The binder covers a mostly helical patch on a HEAT repeat protein from Actinomycetes (the target sequence may be just one domain of it). Small alanines and larger nonpolar side chains make up much of this surface, with charged residues around them. All structures and outcomes here are computed predictions, and none comes from an experiment.

Target: MDRQQLRDALTQSDSSVRLKAVLAAGTHPDDAALDVLVAQCSHEPDFYVRDMLTWAITRLPRDITIPAVRAELASPIPQARSQALHTLSKIRVSEAWPWIFPHMLRDDDDEVVRVAWRLAVAIVPEGAEPELADVLVSQFDRGNMEVKTSLARALASLAA

Starting minibinder: MKLTLAIVLAIVARLAKLERRASPEDRENIELLANAVIFVYNKQKAAGGPLSREDEKQALKSFLEGLDPSSASDENVDRLLDGIERQAREVLR

Structure prediction before any mutation:
Amino acid sequence: MDRQQLRDALTQSDSSVRLKAVLAAGTHPDDAALDVLVAQCSHEPDFYVRDMLTWAITRLPRDITIPAVRAELASPIPQARSQALHTLSKIRVSEAWPWIFPHMLRDDDDEVVRVAWRLAVAIVPEGAEPELADVLVSQFDRGNMEVKTSLARALASLAA
Amino acid sequence: MKLTLAIVLAIVARLAKLERRASPEDRENIELLANAVIFVYNKQKAAGGPLSREDEKQALKSFLEGLDPSSASDENVDRLLDGIERQAREVLR
């Protein structure tokens, strides 16, 4: 499936069609598809297609994926930011610490901030754990019970 | 009761271990307790020092009211406070 065929398939209303297209793109990686895959992350409504998008992106070389995904951390679209954080978590980009700490841990969007908390705990530099814990506890006064429980779990993981 | 950040982290880590083996009902109670510990810590920090027992109870009442007003009974507040004190004692042993 070439880049234009992928883009056309991703305009389809049927999520099964979009899912199959992204699966094909990840199975036969093509560097030229990167911008199409990243752009779709920002507005893809289906969770399973979004998860497949992340997988397909990770099939491409890190030297092109990391800069493209890093750029999405600054997107005005919350879903683009949360998907970028999720992708950075999957490819284990420890260099992302200065890109997310501390401002993304205070992101206005609850889903973005939950993903940012998980990534931060996973990549926190040795010695930075107390600073991370302090930022995390400062965020408790937000979100519903599910968001608060996500925060407590991040703190527990940090303490382990 | 004085909660330091180190004590809070020790409590939530202990509660996370207990949660892994807990029944679904007990998990919900453990999660509530972990959140309550963090809430009281932030109230203590905003006050500039340890809270009186009455201020701890008022903080926990506010916490429960924010989640579900029907859960903010004196009995539930007392049970939650006793739970926090027990966990703090356990991690200080």

Binder helices 1 and 2 make most of the contacts, with help from helix 3. The binder has 93 residues, so every higher residue number belongs to the target. Each design is built on and compared with the reference, the best design so far, which begins as the starting minibinder.

## Design 1: R86E

R86E is predicted to be tolerated, with essentially no change. Neither side chain makes steady contact with the target from this spot on helix 4, which probably explains why reversing the charge matters so little. The reference stays.

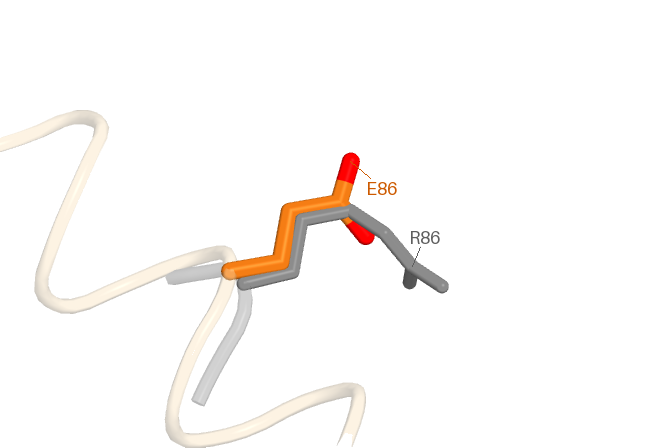
R86E, with no target residue near enough to draw; close-ups show old side chains in gray, new ones in orange and target residues in blue. Dashes in these pictures mark polar contacts in a single prediction; the description keeps to bonds found in a majority of the models.

## Design 2: A16E and L67K

Together, A16E and L67K are predicted to be very damaging, leaving no reliable binding pose. In the reference, A16 on helix 1 grazes target A156, and L67 on helix 3 rests against target M145. Both edits put charge beside nonpolar surface, so either could be responsible.

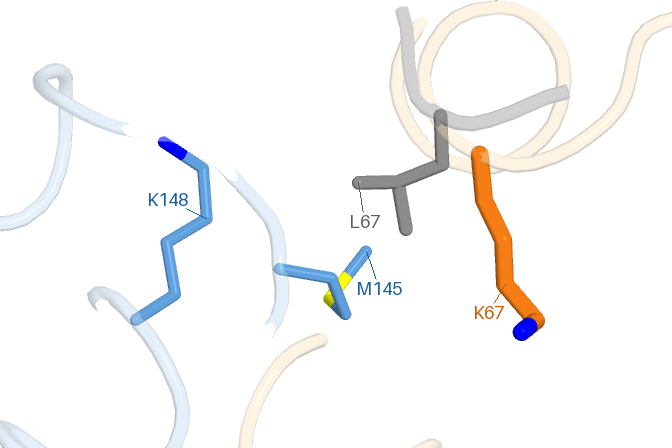
L67K with target M145 and K148.

## Design 3: E19Y and N35Q

The pair E19Y and N35Q is expected to reduce affinity. On helix 1, tyrosine gives up E19's salt bridge to target R153 and only brushes that residue. On helix 2, the longer glutamine keeps N35's packing against target F140 and M145 but loses the K148 contact and the hydrogen bond to T149. Binder E31 also leaves T149. These losses may add up, and neither edit is kept.

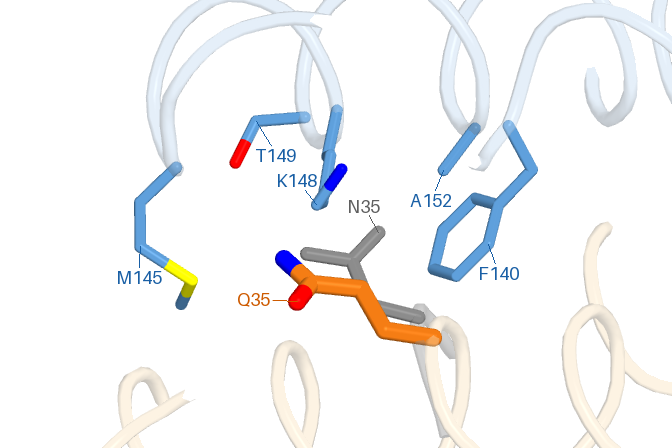
N35Q with target F140, M145, K148, T149 and A152.

## Design 4: E19D

E19D is predicted to be harmful. Aspartate keeps the negative charge but is one carbon shorter, apparently too short to reach target R153. The salt bridge disappears and no steady contact replaces it.

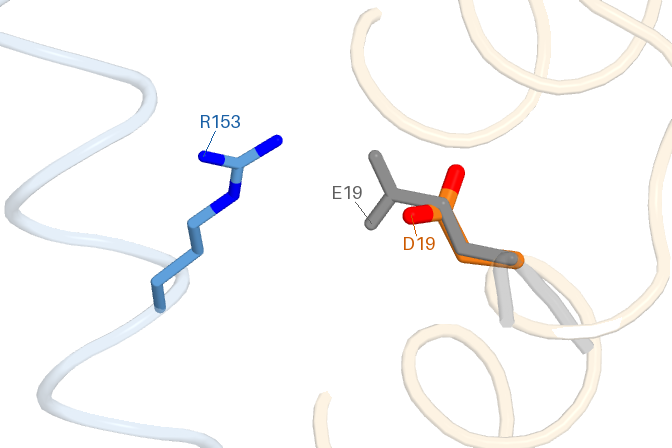
E19D with target R153.

## Design 5: L9A and F39W

Combining L9A with F39W is expected to reduce affinity sharply, and the binder has no dependable pose. L9 on helix 1 normally lies against target A133 and L155, and F39 on helix 2 against target F140. Alanine may leave a hollow, while tryptophan may crowd its neighbours.

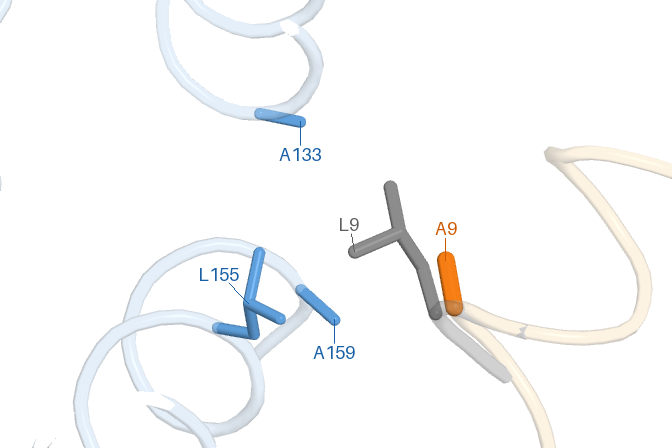
L9A, overlaid on the reference pose, with target A133, L155 and A159.

## Design 6: L32H and F39L

L32H with F39L is predicted to be very harmful, and no convincing pose emerges. L32 on helix 2 has only a glancing contact with target M145, and histidine makes the position more polar. Leucine at 39 removes the aromatic ring that meets target F140. The two effects cannot be separated.

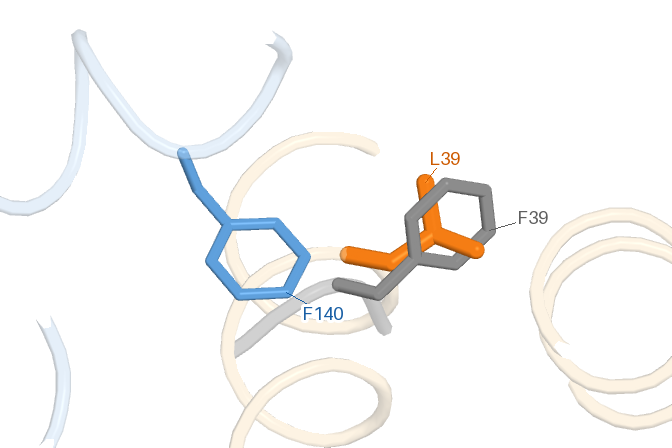
F39L, overlaid on the reference pose, with target F140.

## Design 7: L5M

On its own, L5M is predicted to be highly damaging, with no trustworthy pose. L5 on helix 1 nestles against target A133 and V137. Methionine is also nonpolar, but it is unbranched and more flexible, so leucine's shape may be what matters here.

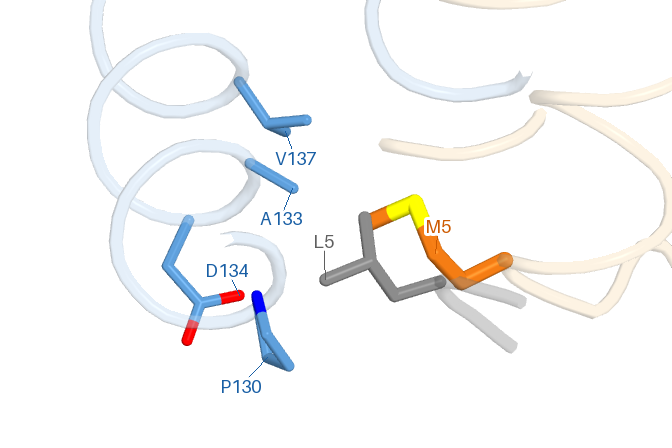
L5M with target P130, A133, D134 and V137.

## Design 8: A46E

A46E is expected to reduce affinity. The alanine on helix 2 makes no steady target contact, but glutamate brings a negative charge close to target D141. The neighbouring salt bridge from binder K45 to target D134 is also lost. Repulsion plausibly unsettles this acidic edge of the site.

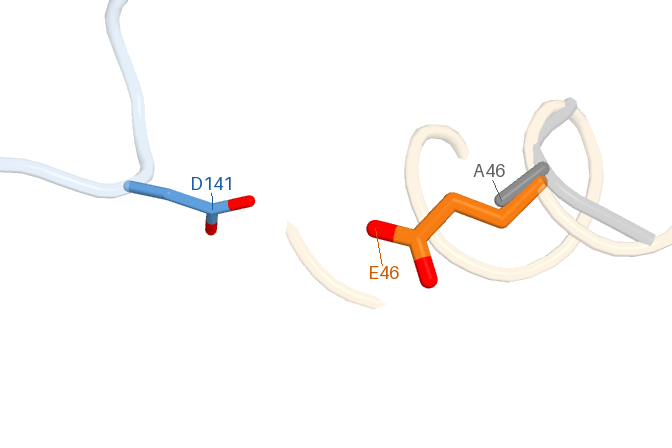
A46E with target D141.

## Design 9: L5R and V12Y

L5R and V12Y together are predicted to be severely damaging, and the binder finds no reliable placement. Arginine brings charge to the nonpolar patch at target A133 and V137. Farther along helix 1, tyrosine adds a large ring where valine fits against target L155 and A156. Either could disrupt the fit.

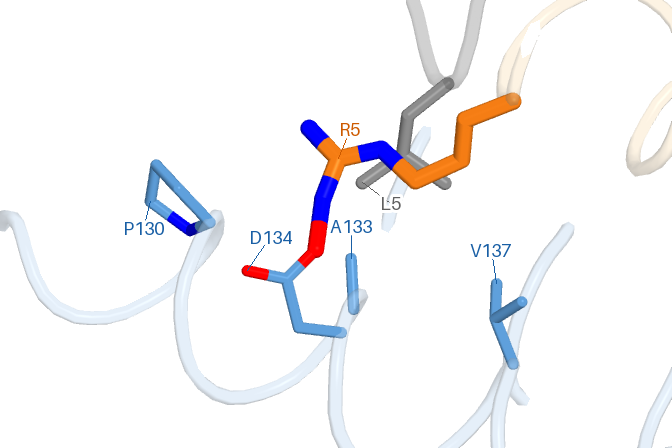
L5R with target P130, A133, D134 and V137.

## Design 10: L5Y and Y41F

A steep drop in affinity is expected from L5Y with Y41F, again without a credible pose. Both L5 and helix 2's Y41 contact target V137 in the reference. One edit adds bulk and the other removes a hydroxyl. Design 7 makes position 5 a suspect, but Y41F is not tested alone.

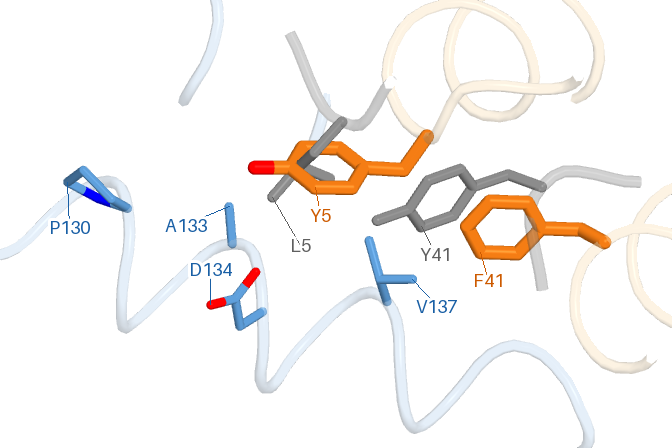
L5Y and Y41F with target P130, A133, D134 and V137.

## Design 11: V12L and F63Q

V12L plus F63Q is predicted to be strongly harmful. The larger leucine meets target F140 and A152 instead of L155 and A156, and binder L9 loses target A133, suggesting that helix 1 has shifted. On helix 3, polar glutamine abandons F63's contact with target F140. The reference is still the starting design.

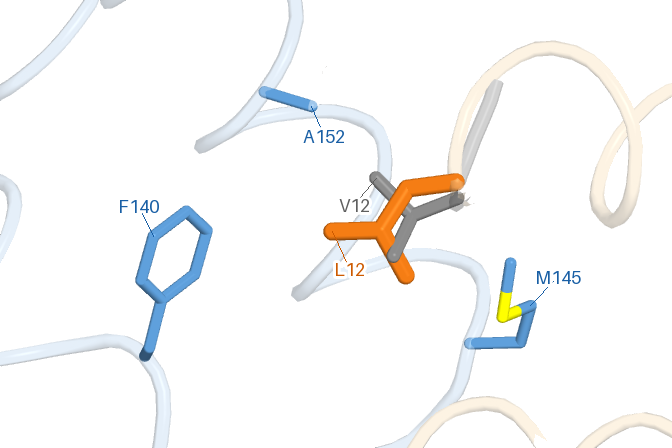
V12L with target F140, M145 and A152, the old binder overlaid on the new pose.

## Design 12: A16M and E31D

A16M with E31D is expected to enhance affinity. Where alanine only skims target A156, methionine stretches across A152, R153 and A156. Aspartate at 31 keeps its contact with target T149 but loses the salt bridge to R153. The added packing plausibly outweighs that loss, although the edits are not separated. Both carry forward into the new reference.

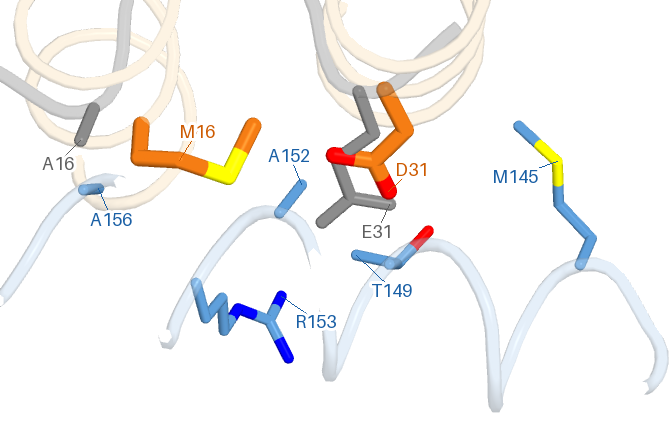
E31D and A16M with target M145, T149, A152, R153 and A156.

## Design 13: M16E

M16E is predicted to be very damaging. Of methionine's three target partners, glutamate keeps only A156, and it forms no salt bridge with nearby R153. Binder L32 also loses its contact with target M145. This spot seems to favor nonpolar packing over charge, so methionine stays.

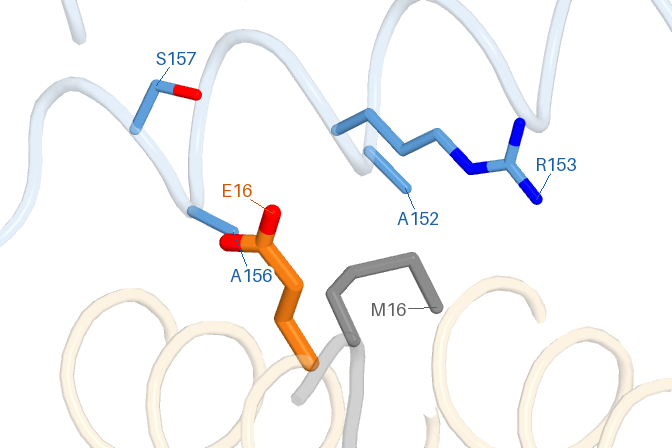
M16E with target A152, R153, A156 and S157.

## Design 14: M16Y and I38V

M16Y paired with I38V is expected to reduce affinity greatly. Tyrosine touches the same three target residues as methionine. On helix 2, the smaller valine holds on to target F140 but loses I38's contacts with A152 and L155. A gap there is a reasonable explanation, though the rigid tyrosine ring may also fit poorly.

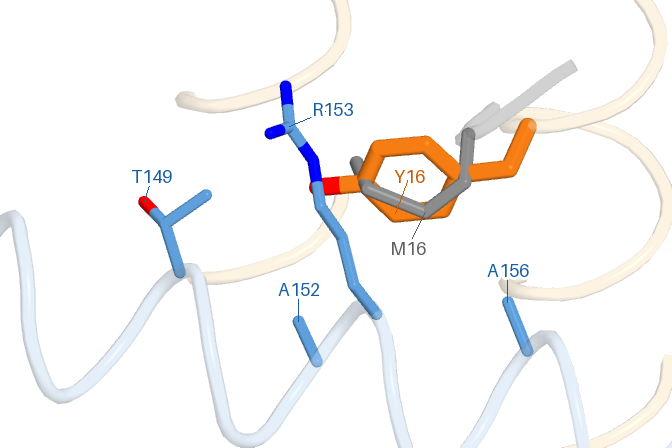
M16Y with target T149, A152, R153 and A156.

## Design 15: F39I and F63Y

F39I and F63Y are predicted to be very harmful in combination. Isoleucine still touches target F140, but tyrosine at 63 trades F140 for K148. Binder N35 and L67 both lose target M145, and N35's hydrogen bond to T149 breaks. Altering both phenylalanines appears to disturb the surrounding packing, and the reference keeps them.

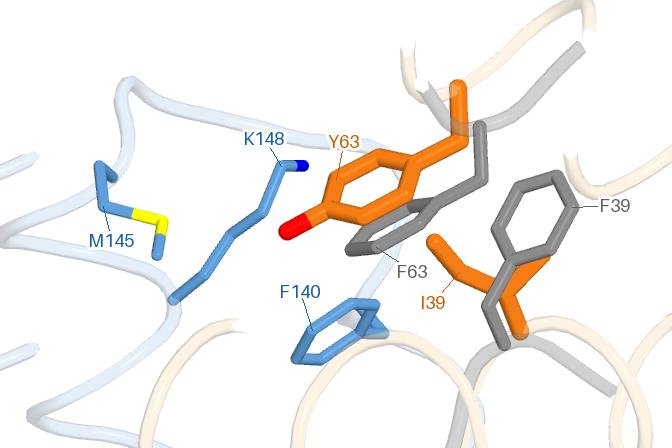
F63Y and F39I with target F140, M145 and K148.

## Design 16: E19R and D31L

E19R together with D31L is predicted to be advantageous. Leucine keeps the contact with target T149 and adds M145, a natural nonpolar partner. Arginine replaces the salt bridge to target R153 with a like charge nearby, so its contacts do not explain the gain.

Elsewhere, binder L5 picks up target V137 and N42 picks up F140, while L32 loses M145 and N35 loses both F140 and M145. Better packing may offset the repulsion, but neither edit can be credited alone. This design becomes the reference.

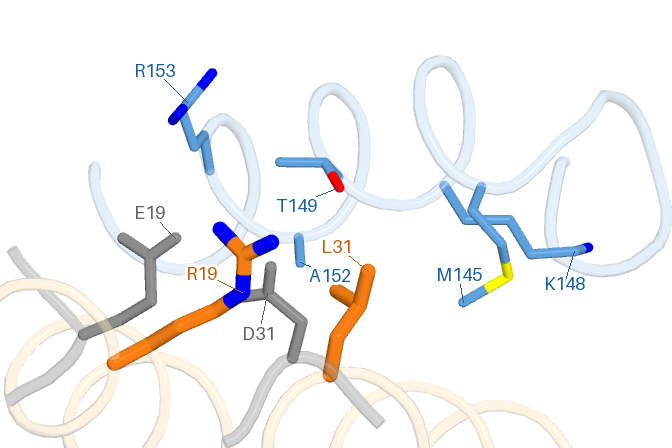
D31L and E19R with target M145, K148, T149, A152 and R153.

## Design 17: V12A

V12A is predicted to be harmful. Valine now sits against target A152, whereas alanine touches A156 instead. Binder N35 and F63 gain contact with target F140, but N42 loses it and L5 loses V137. The smaller side chain probably lets the interface settle less snugly, and valine is retained.

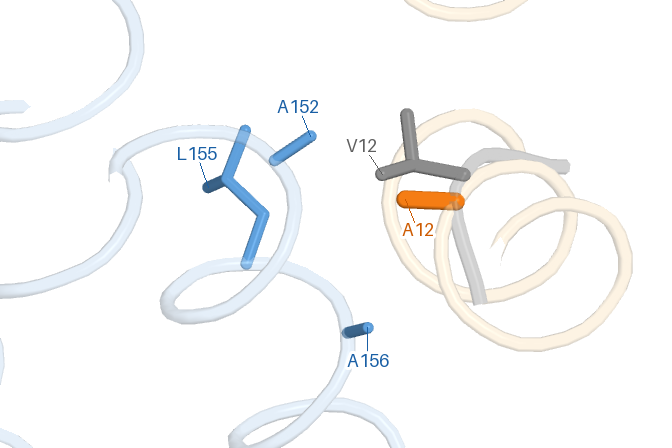
V12A with target A152, L155 and A156.

## Design 18: N35F

N35F is expected to enhance affinity. In this reference, asparagine packs only against target K148, while phenylalanine spans F140, M145, K148 and T149. Binder F63 regains F140, although N42 loses it and L31 loses M145. The ring likely suits this broad patch, where even lysine and threonine offer nonpolar carbons. The edit is kept.

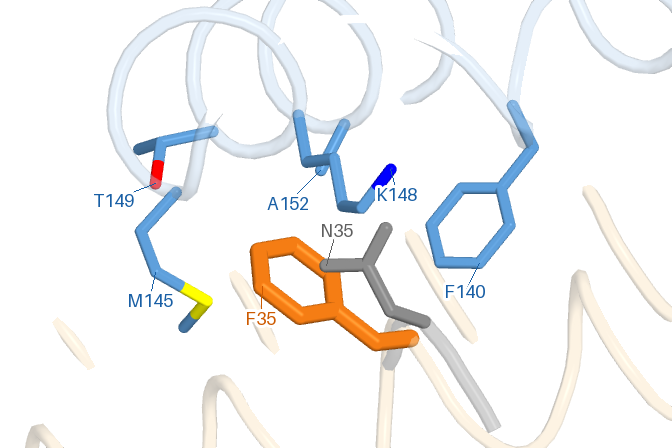
N35F with target F140, M145, K148, T149 and A152.

## What this target wants

Design 18 is the best overall, differing from the start by A16M, E19R, E31L and N35F. It is predicted to bind far better, with a confidently modelled interface.

Final minibinder: MKLTLAIVLAIVARLMKLRRRASPEDRENILLLAFAVIFVYNKQKAAGGPLSREDEKQALKSFLEGLDPSSASDENVDRLLDGIERQAREVLR

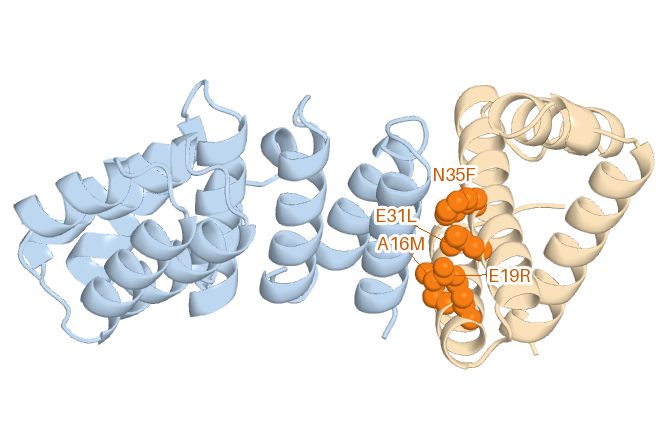
The final complex, with the target in pale blue, the binder in pale orange and side chains that differ from the start as orange spheres.

The predictions favor closely fitted nonpolar side chains. On binder helix 1, that means leucines at 5 and 9 around target A133, a compact valine at 12 against A152, and methionine at 16 across A152, R153 and A156. Around target F140, they favor phenylalanine at 35, alongside F39, F63 and I38, while L31 covers target T149. Support for positions 9, 31, 38, 39 and 63 comes only from paired edits.

At one edge, binder Y41 packs against target V137, N42 hydrogen-bonds to its backbone, and K45 pairs with target D134. Salt bridges to target R153 appear dispensable given good packing elsewhere, though arginine at 19 is never shown to help by itself.

The predictions argue against glutamate at 16 or at 46 near target D141, against shortening a side chain out of its salt bridge without compensation, and against even modest reshaping of L5 or V12.